Engineer: The target is a DUF551 domain-containing protein from Lachnospiraceae. Its site spans strands and adjoining loops, mixing hydrophobic, polar and basic side chains.

Target sequence: MSDRDEIYDYIKREINPYGRPFKGTAFEFGVKIMDYIKNMSGKSGWIPVSERLPETSGTYLVTCSEGKILHSTYAKFQCKLKGWNLTGTRSYWRVVAWMPLPEPYKEDD

Starting minibinder: LNFDGYSRLFHPLFILAAKIQGLDVDMKKFPRYLSQMNDKVFERVEPVDDEEEIKQIIIELQEELLAVLKKEFGIKDEYLDFMRRELNAFLN

Analyst: Nothing here has been made or tested; structures and binding effects alike are predictions. Mutations are in the binder, and each variant is compared with the baseline, the best design so far.

Engineer: What does S35→N + V45→D do?

Analyst: It underperforms badly in silico, with no reliable placement. In helix 2, S35 normally hydrogen-bonds to the target's G88 backbone, while V45 rests against target Q78 and L81. Burying a charge beside leucine may be costly, but either mutation could be responsible.

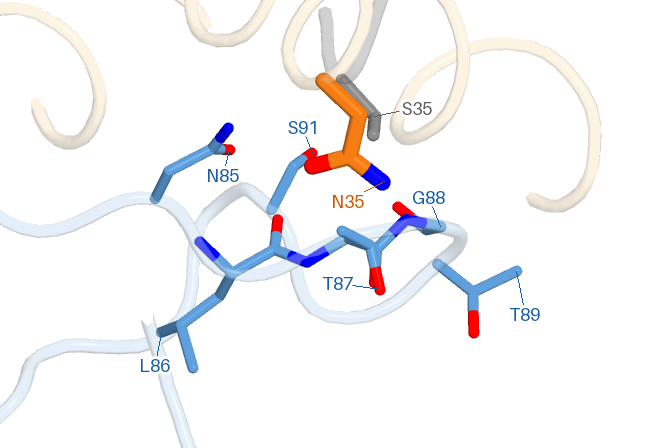
S35→N overlaid on the baseline pose near target G88, with the old side chain gray, the new orange and target residues blue. In every panel, a dashed line is a polar contact in that particular model; a bond that most other predictions lack is treated as absent in the text.

Engineer: And L34→F + V41→E?

Analyst: Binding is far less likely, by the model, and no clear pose emerges. These helix 2 positions originally touch target S91 and L81, respectively. Bulk at the first or charge at the second could spoil the fit.

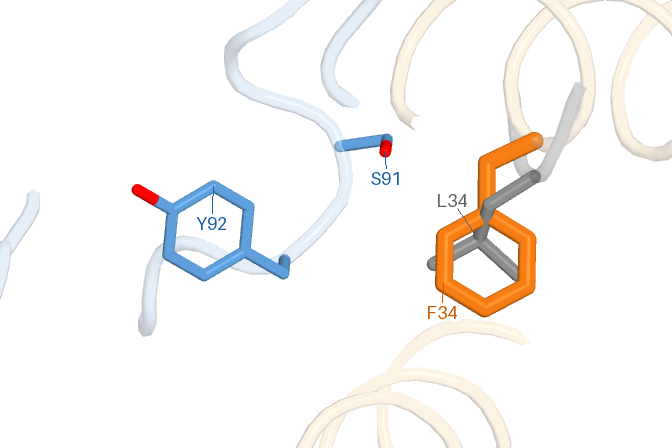
L34→F overlaid on the baseline pose beside target S91 and Y92.

Engineer: How about P31→K + E46→M?

Analyst: The pair underperforms in silico. Lysine hydrogen-bonds to target Y92 but gives up proline's contact with target T89 and backbone bond to S91. Farther along helix 2, methionine loses glutamate's hydrogen bond to target Q78.

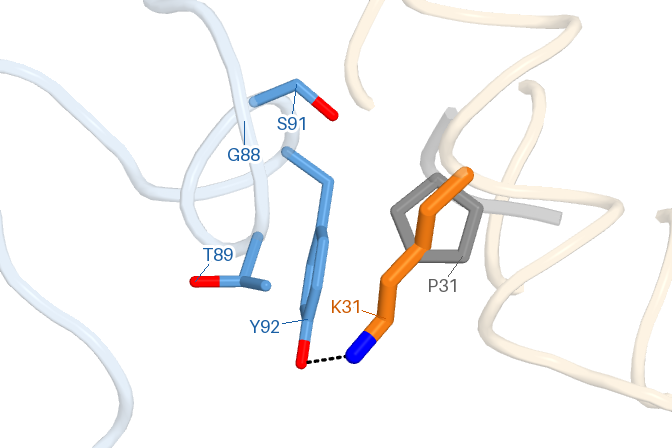
P31→K beside target T89, S91 and Y92.

Engineer: What about D4→S, in helix 1?

Analyst: It performs about the same in silico. Serine only grazes target G83 and W84, losing aspartate's bond to the W84 backbone. New bonds from binder S35 to target N85 and L86 may compensate. The baseline keeps D4.

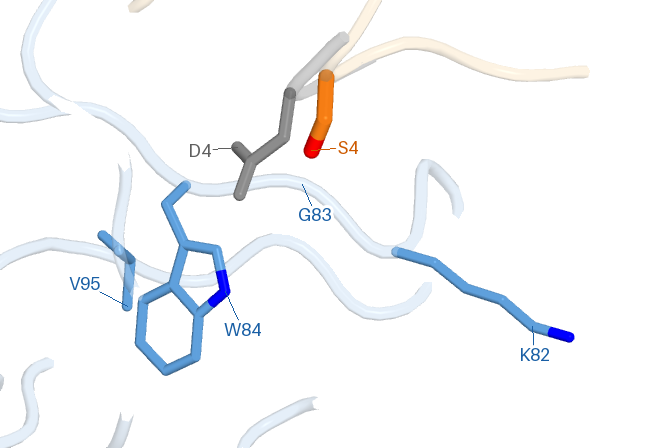
D4→S near target K82, G83 and W84.

Engineer: Y6→F + P31→N?

Analyst: This variant is less likely to bind, by the model. Neither residue at position 6 keeps hold of the target. N31 retains target T89 but loses S91 and Y92, though binder S7 picks up both.

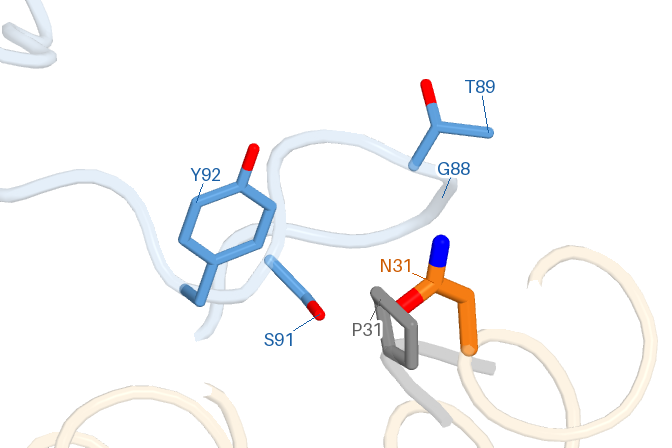
P31→N near target T89, S91 and Y92.

Engineer: How does R32→E + F42→S fare?

Analyst: It underperforms in silico. F42, in helix 2, nestles among target K76, F77, Q78, L81, W84 and N85; serine keeps only Q78, probably leaving a hollow. Position 32 also loses target T89, so the causes are entangled.

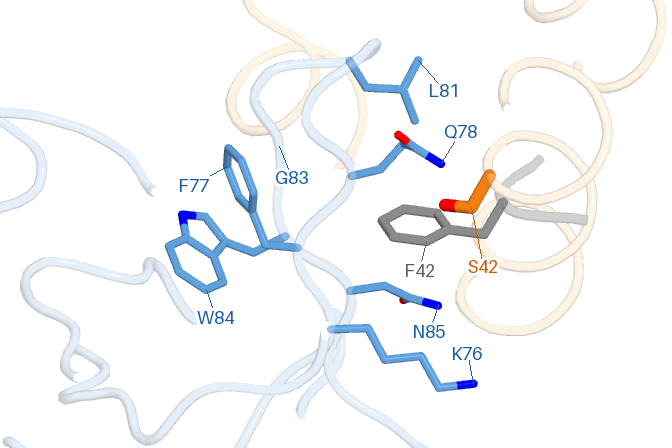
F42→S amid target Q78, L81 and W84.

Engineer: And F42→T alone?

Analyst: By the model, it is far less likely to bind. The ring's broad contacts give way to no dependable pose, suggesting that threonine is too small to fill that space.

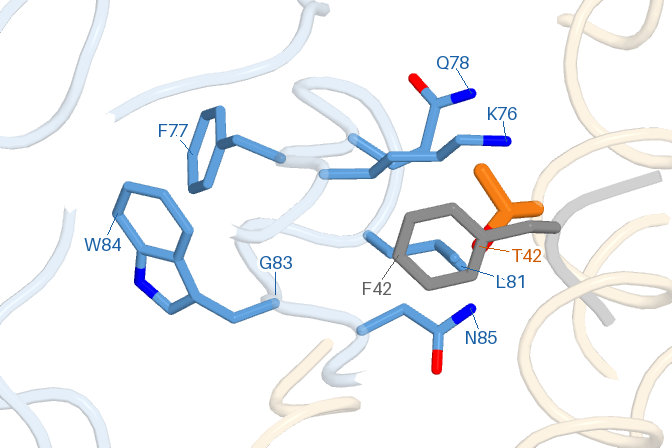
F42→T amid target F77, L81 and W84.

Engineer: What of R8→I + P31→N?

Analyst: That underperforms in silico. In helix 1, isoleucine removes a positive charge near target R94 but loses contact with target Y92. N31 lacks the backbone bond to target S91, and binder D49 loses its salt bridge to target K80.

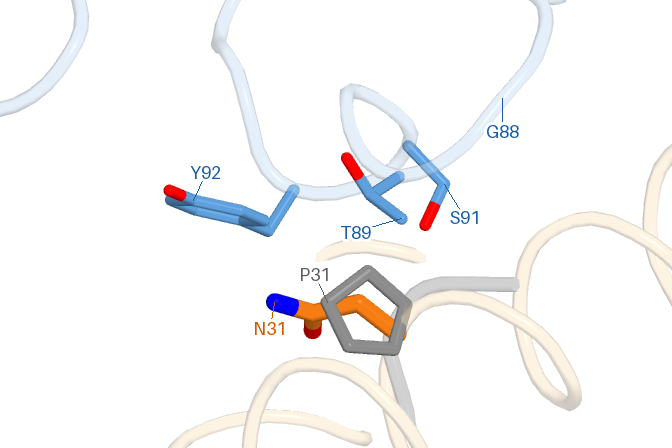
P31→N alongside target T89, S91 and Y92.

Engineer: P47→D + D50→G?

Analyst: This outperforms in silico and becomes the baseline. Position 47, ending helix 2, still only brushes target K80, and loop position 50 has no lasting contact either way. Binder E46 even loses its bond to target Q78, so the contacts do not explain the gain.

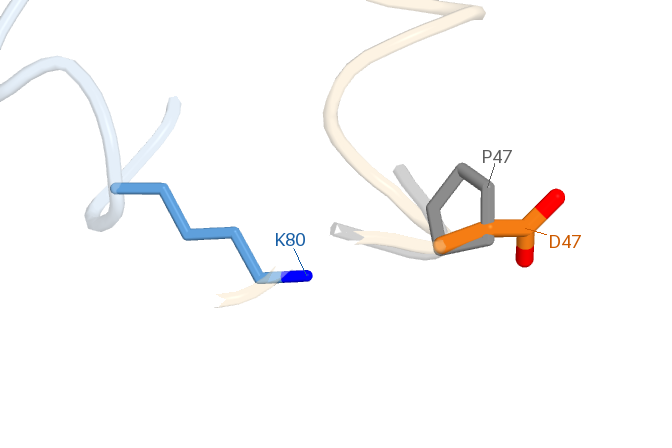
P47→D near target K80.

Engineer: What does P31→N do by itself?

Analyst: It makes binding less likely, by the model. Asparagine still touches target T89 and Y92, but the backbone bond to S91 goes, as with lysine. Proline's rigidity may position the backbone for that bond.

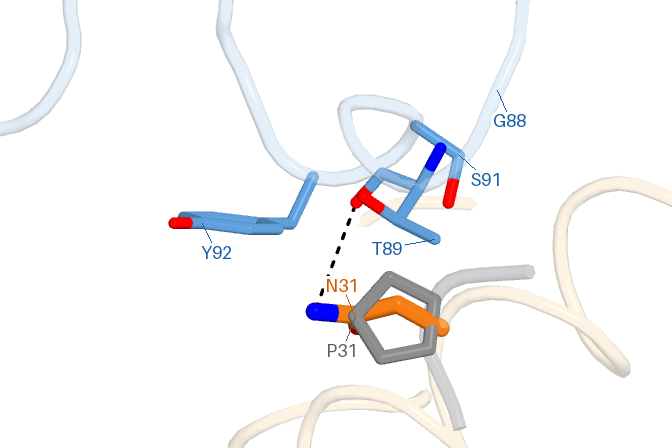
P31→N with target G88, T89, S91 and Y92.

Engineer: And H11→R, in helix 1?

Analyst: Arginine outperforms histidine in silico and is carried forward. Both lie against target Y92, but binder R8 no longer sits close to target R94. Less charge repulsion may be the benefit.

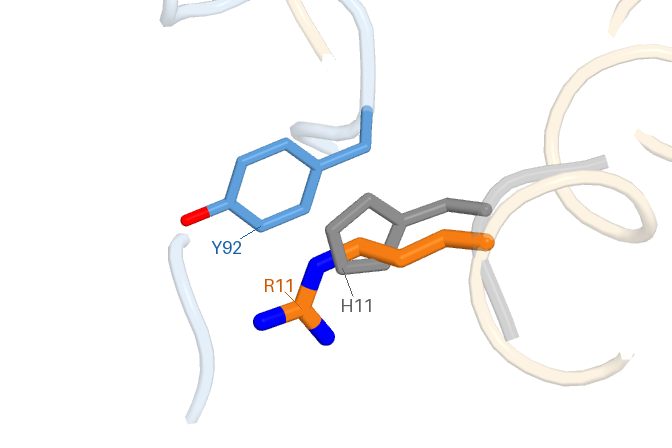
H11→R beside target Y92.

Engineer: How about L34→Y?

Analyst: It underperforms by a wide margin in silico. Tyrosine meets target Y92 instead of S91, and binder D4 loses contact with target G83. An aromatic ring may be too bulky here, which would also fit the phenylalanine variant.

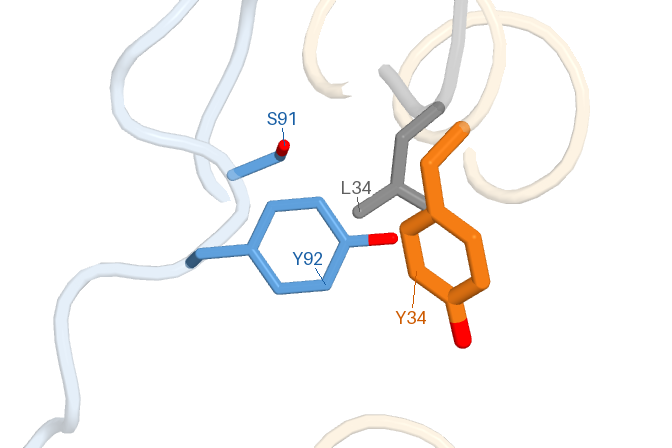
L34→Y beside target S91 and Y92.

Engineer: S7→V + N38→V?

Analyst: This variant is more likely to bind, by the model, and both mutations join the baseline. V38, in helix 2, settles against target N85, which asparagine only skimmed. V7, in helix 1, grazes target S91, where serine had no stable contact. Binder L34 and F42 gain target Y92 and F77, respectively, suggesting a snugger fit, though neither valine can be credited alone.

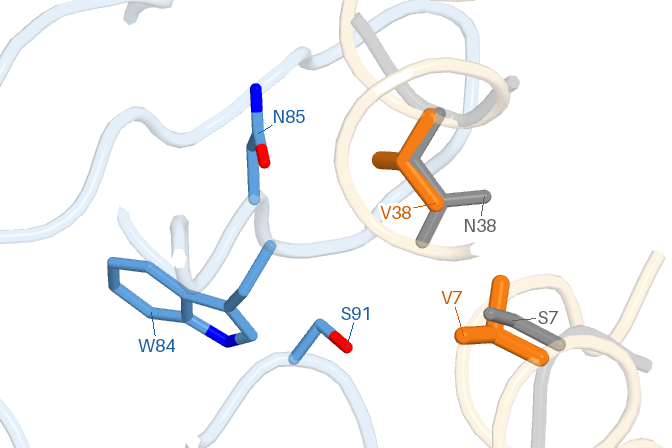
S7→V + N38→V near target W84, N85 and S91.

Engineer: What happens with S35→D?

Analyst: It underperforms heavily in silico. Aspartate trades serine's bond to the target's G88 backbone for bonds to T89 and S91, while binder P31 loses its own bond to S91. The new bonds apparently cannot repay the disturbed fit along this loop.

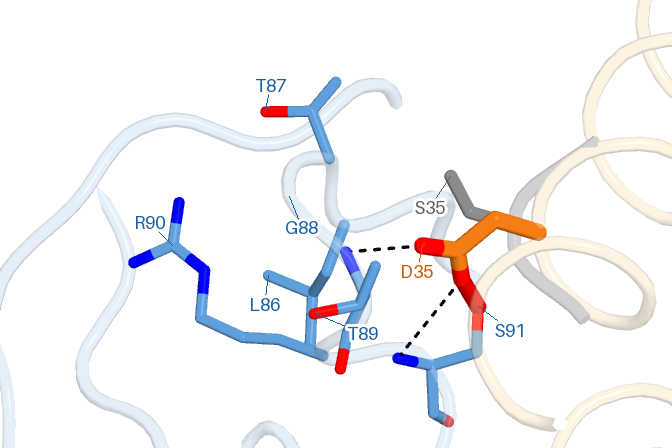
S35→D beside target G88, T89 and S91.

Engineer: And V45→F?

Analyst: Binding becomes far less likely, by the model. Phenylalanine keeps valine's contacts and also leans on target K80, but binder L1 and V41 lose target L81, and binder E46 loses its backbone bond to K80. The ring may wedge its neighbours away.

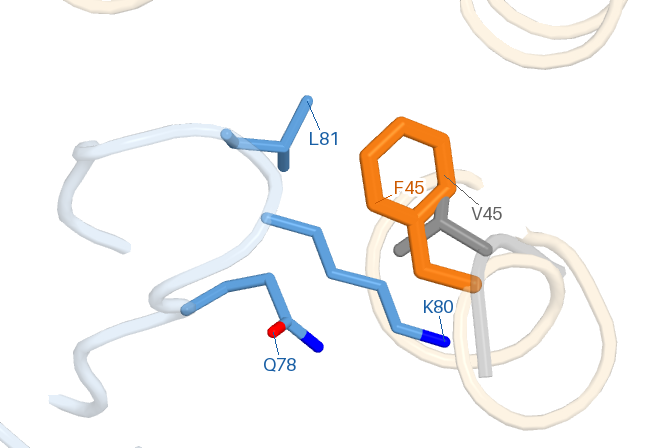
V45→F among target Q78, K80 and L81.

Engineer: R11→Q + V45→L?

Analyst: In silico, it underperforms severely. Glutamine keeps target Y92 and adds a hydrogen bond to it. Leucine loses target Q78, and the same neighbouring contacts vanish as with phenylalanine. That hints at crowding at position 45, without clearing glutamine.

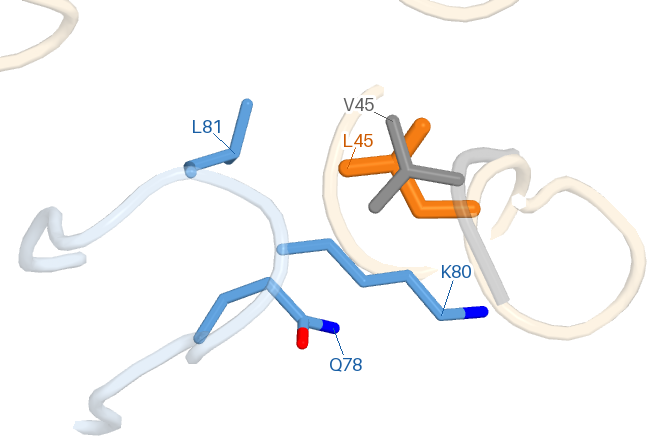
V45→L among target Q78, K80 and L81.

Engineer: What about S35→T + I54→F?

Analyst: The pair is less likely to bind, by the model. T35 bonds to target N85 and L86 instead of G88. F54, in helix 3, reaches target L81 as well as K80, perhaps displacing binder L1 and V41, which both lose L81. A new salt bridge from binder D39 to target K76 does not rescue it.

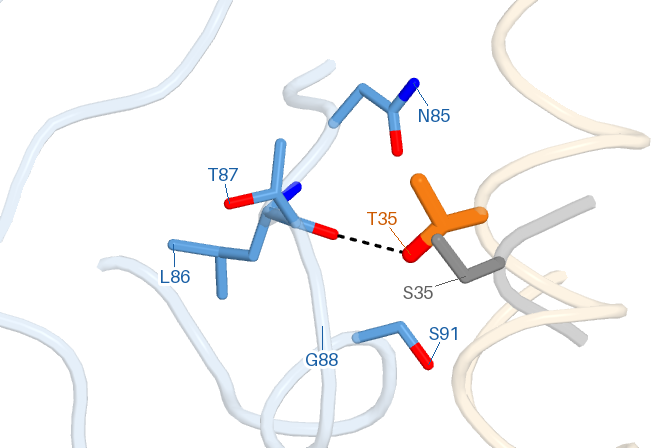
S35→T near target N85, L86 and G88.

Engineer: F42→R?

Analyst: It underperforms drastically in silico, without a convincing pose. A flexible, charged chain probably replaces the ring poorly against target L81 and W84, especially with the target's K76 nearby.

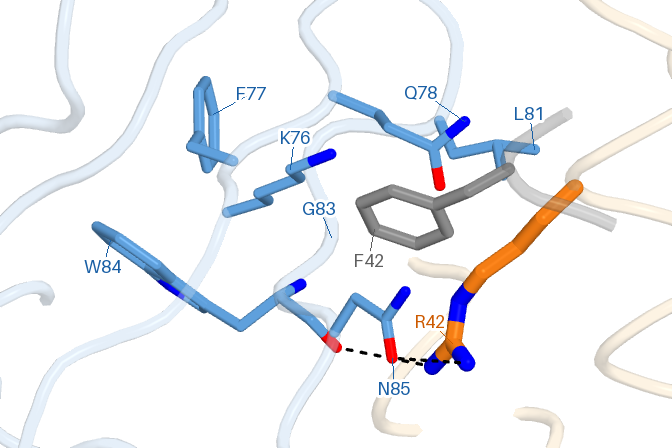
F42→R amid target K76, L81 and W84.

Engineer: And V7→R + V41→E?

Analyst: By the model, it is far less likely to bind, and its placement is unresolved. Arginine may crowd target S91, which valine just reaches, while glutamate replaces a hydrophobic contact with target L81. Both variants containing E41 lose their pose, but neither isolates it.

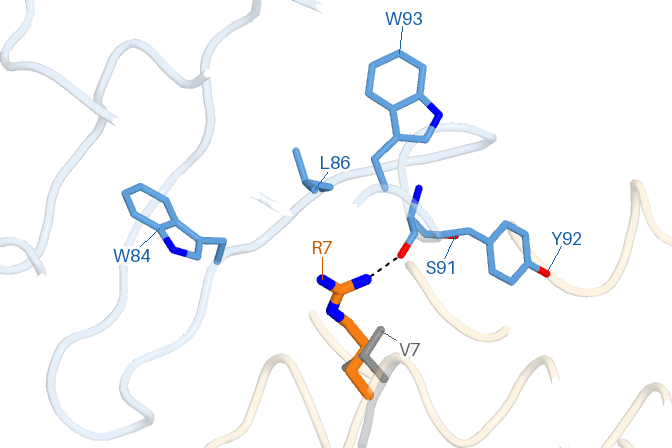
V7→R near target W84, S91 and Y92.

Engineer: Which design comes out best?

Analyst: The one carrying S7→V + H11→R + N38→V + P47→D + D50→G. It far outperforms the start in silico, with a confidently predicted interface.

Its sequence: LNFDGYVRLFRPLFILAAKIQGLDVDMKKFPRYLSQMVDKVFERVEDVDGEEEIKQIIIELQEELLAVLKKEFGIKDEYLDFMRRELNAFLN

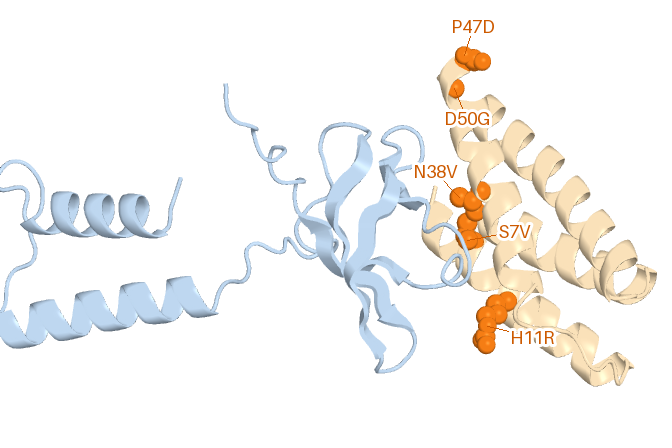
The whole complex, with the target pale blue, the binder pale orange and the mutated side chains as orange spheres.

Engineer: So what does this target want from a binder?

Analyst: The predictions favor an interface built on helix 2, with aromatic F42 against the target's strands and compact, hydrophobic V41 and V45 around target L81. Binder backbone bonds and acidic D49 hold target K80. Along the target's T87 to Y92 loop, they favor rigid P31, aliphatic L34 and small, hydrogen-bonding S35, with arginine at binder position 11. V7 with V38, and D47 with G50, are supported only as pairs.

They disfavor small or charged replacements for F42, rings at 34 or 45, larger residues at 35 and losing P31. Acidic side chains beside target L81 also look risky, though that evidence comes from paired mutations.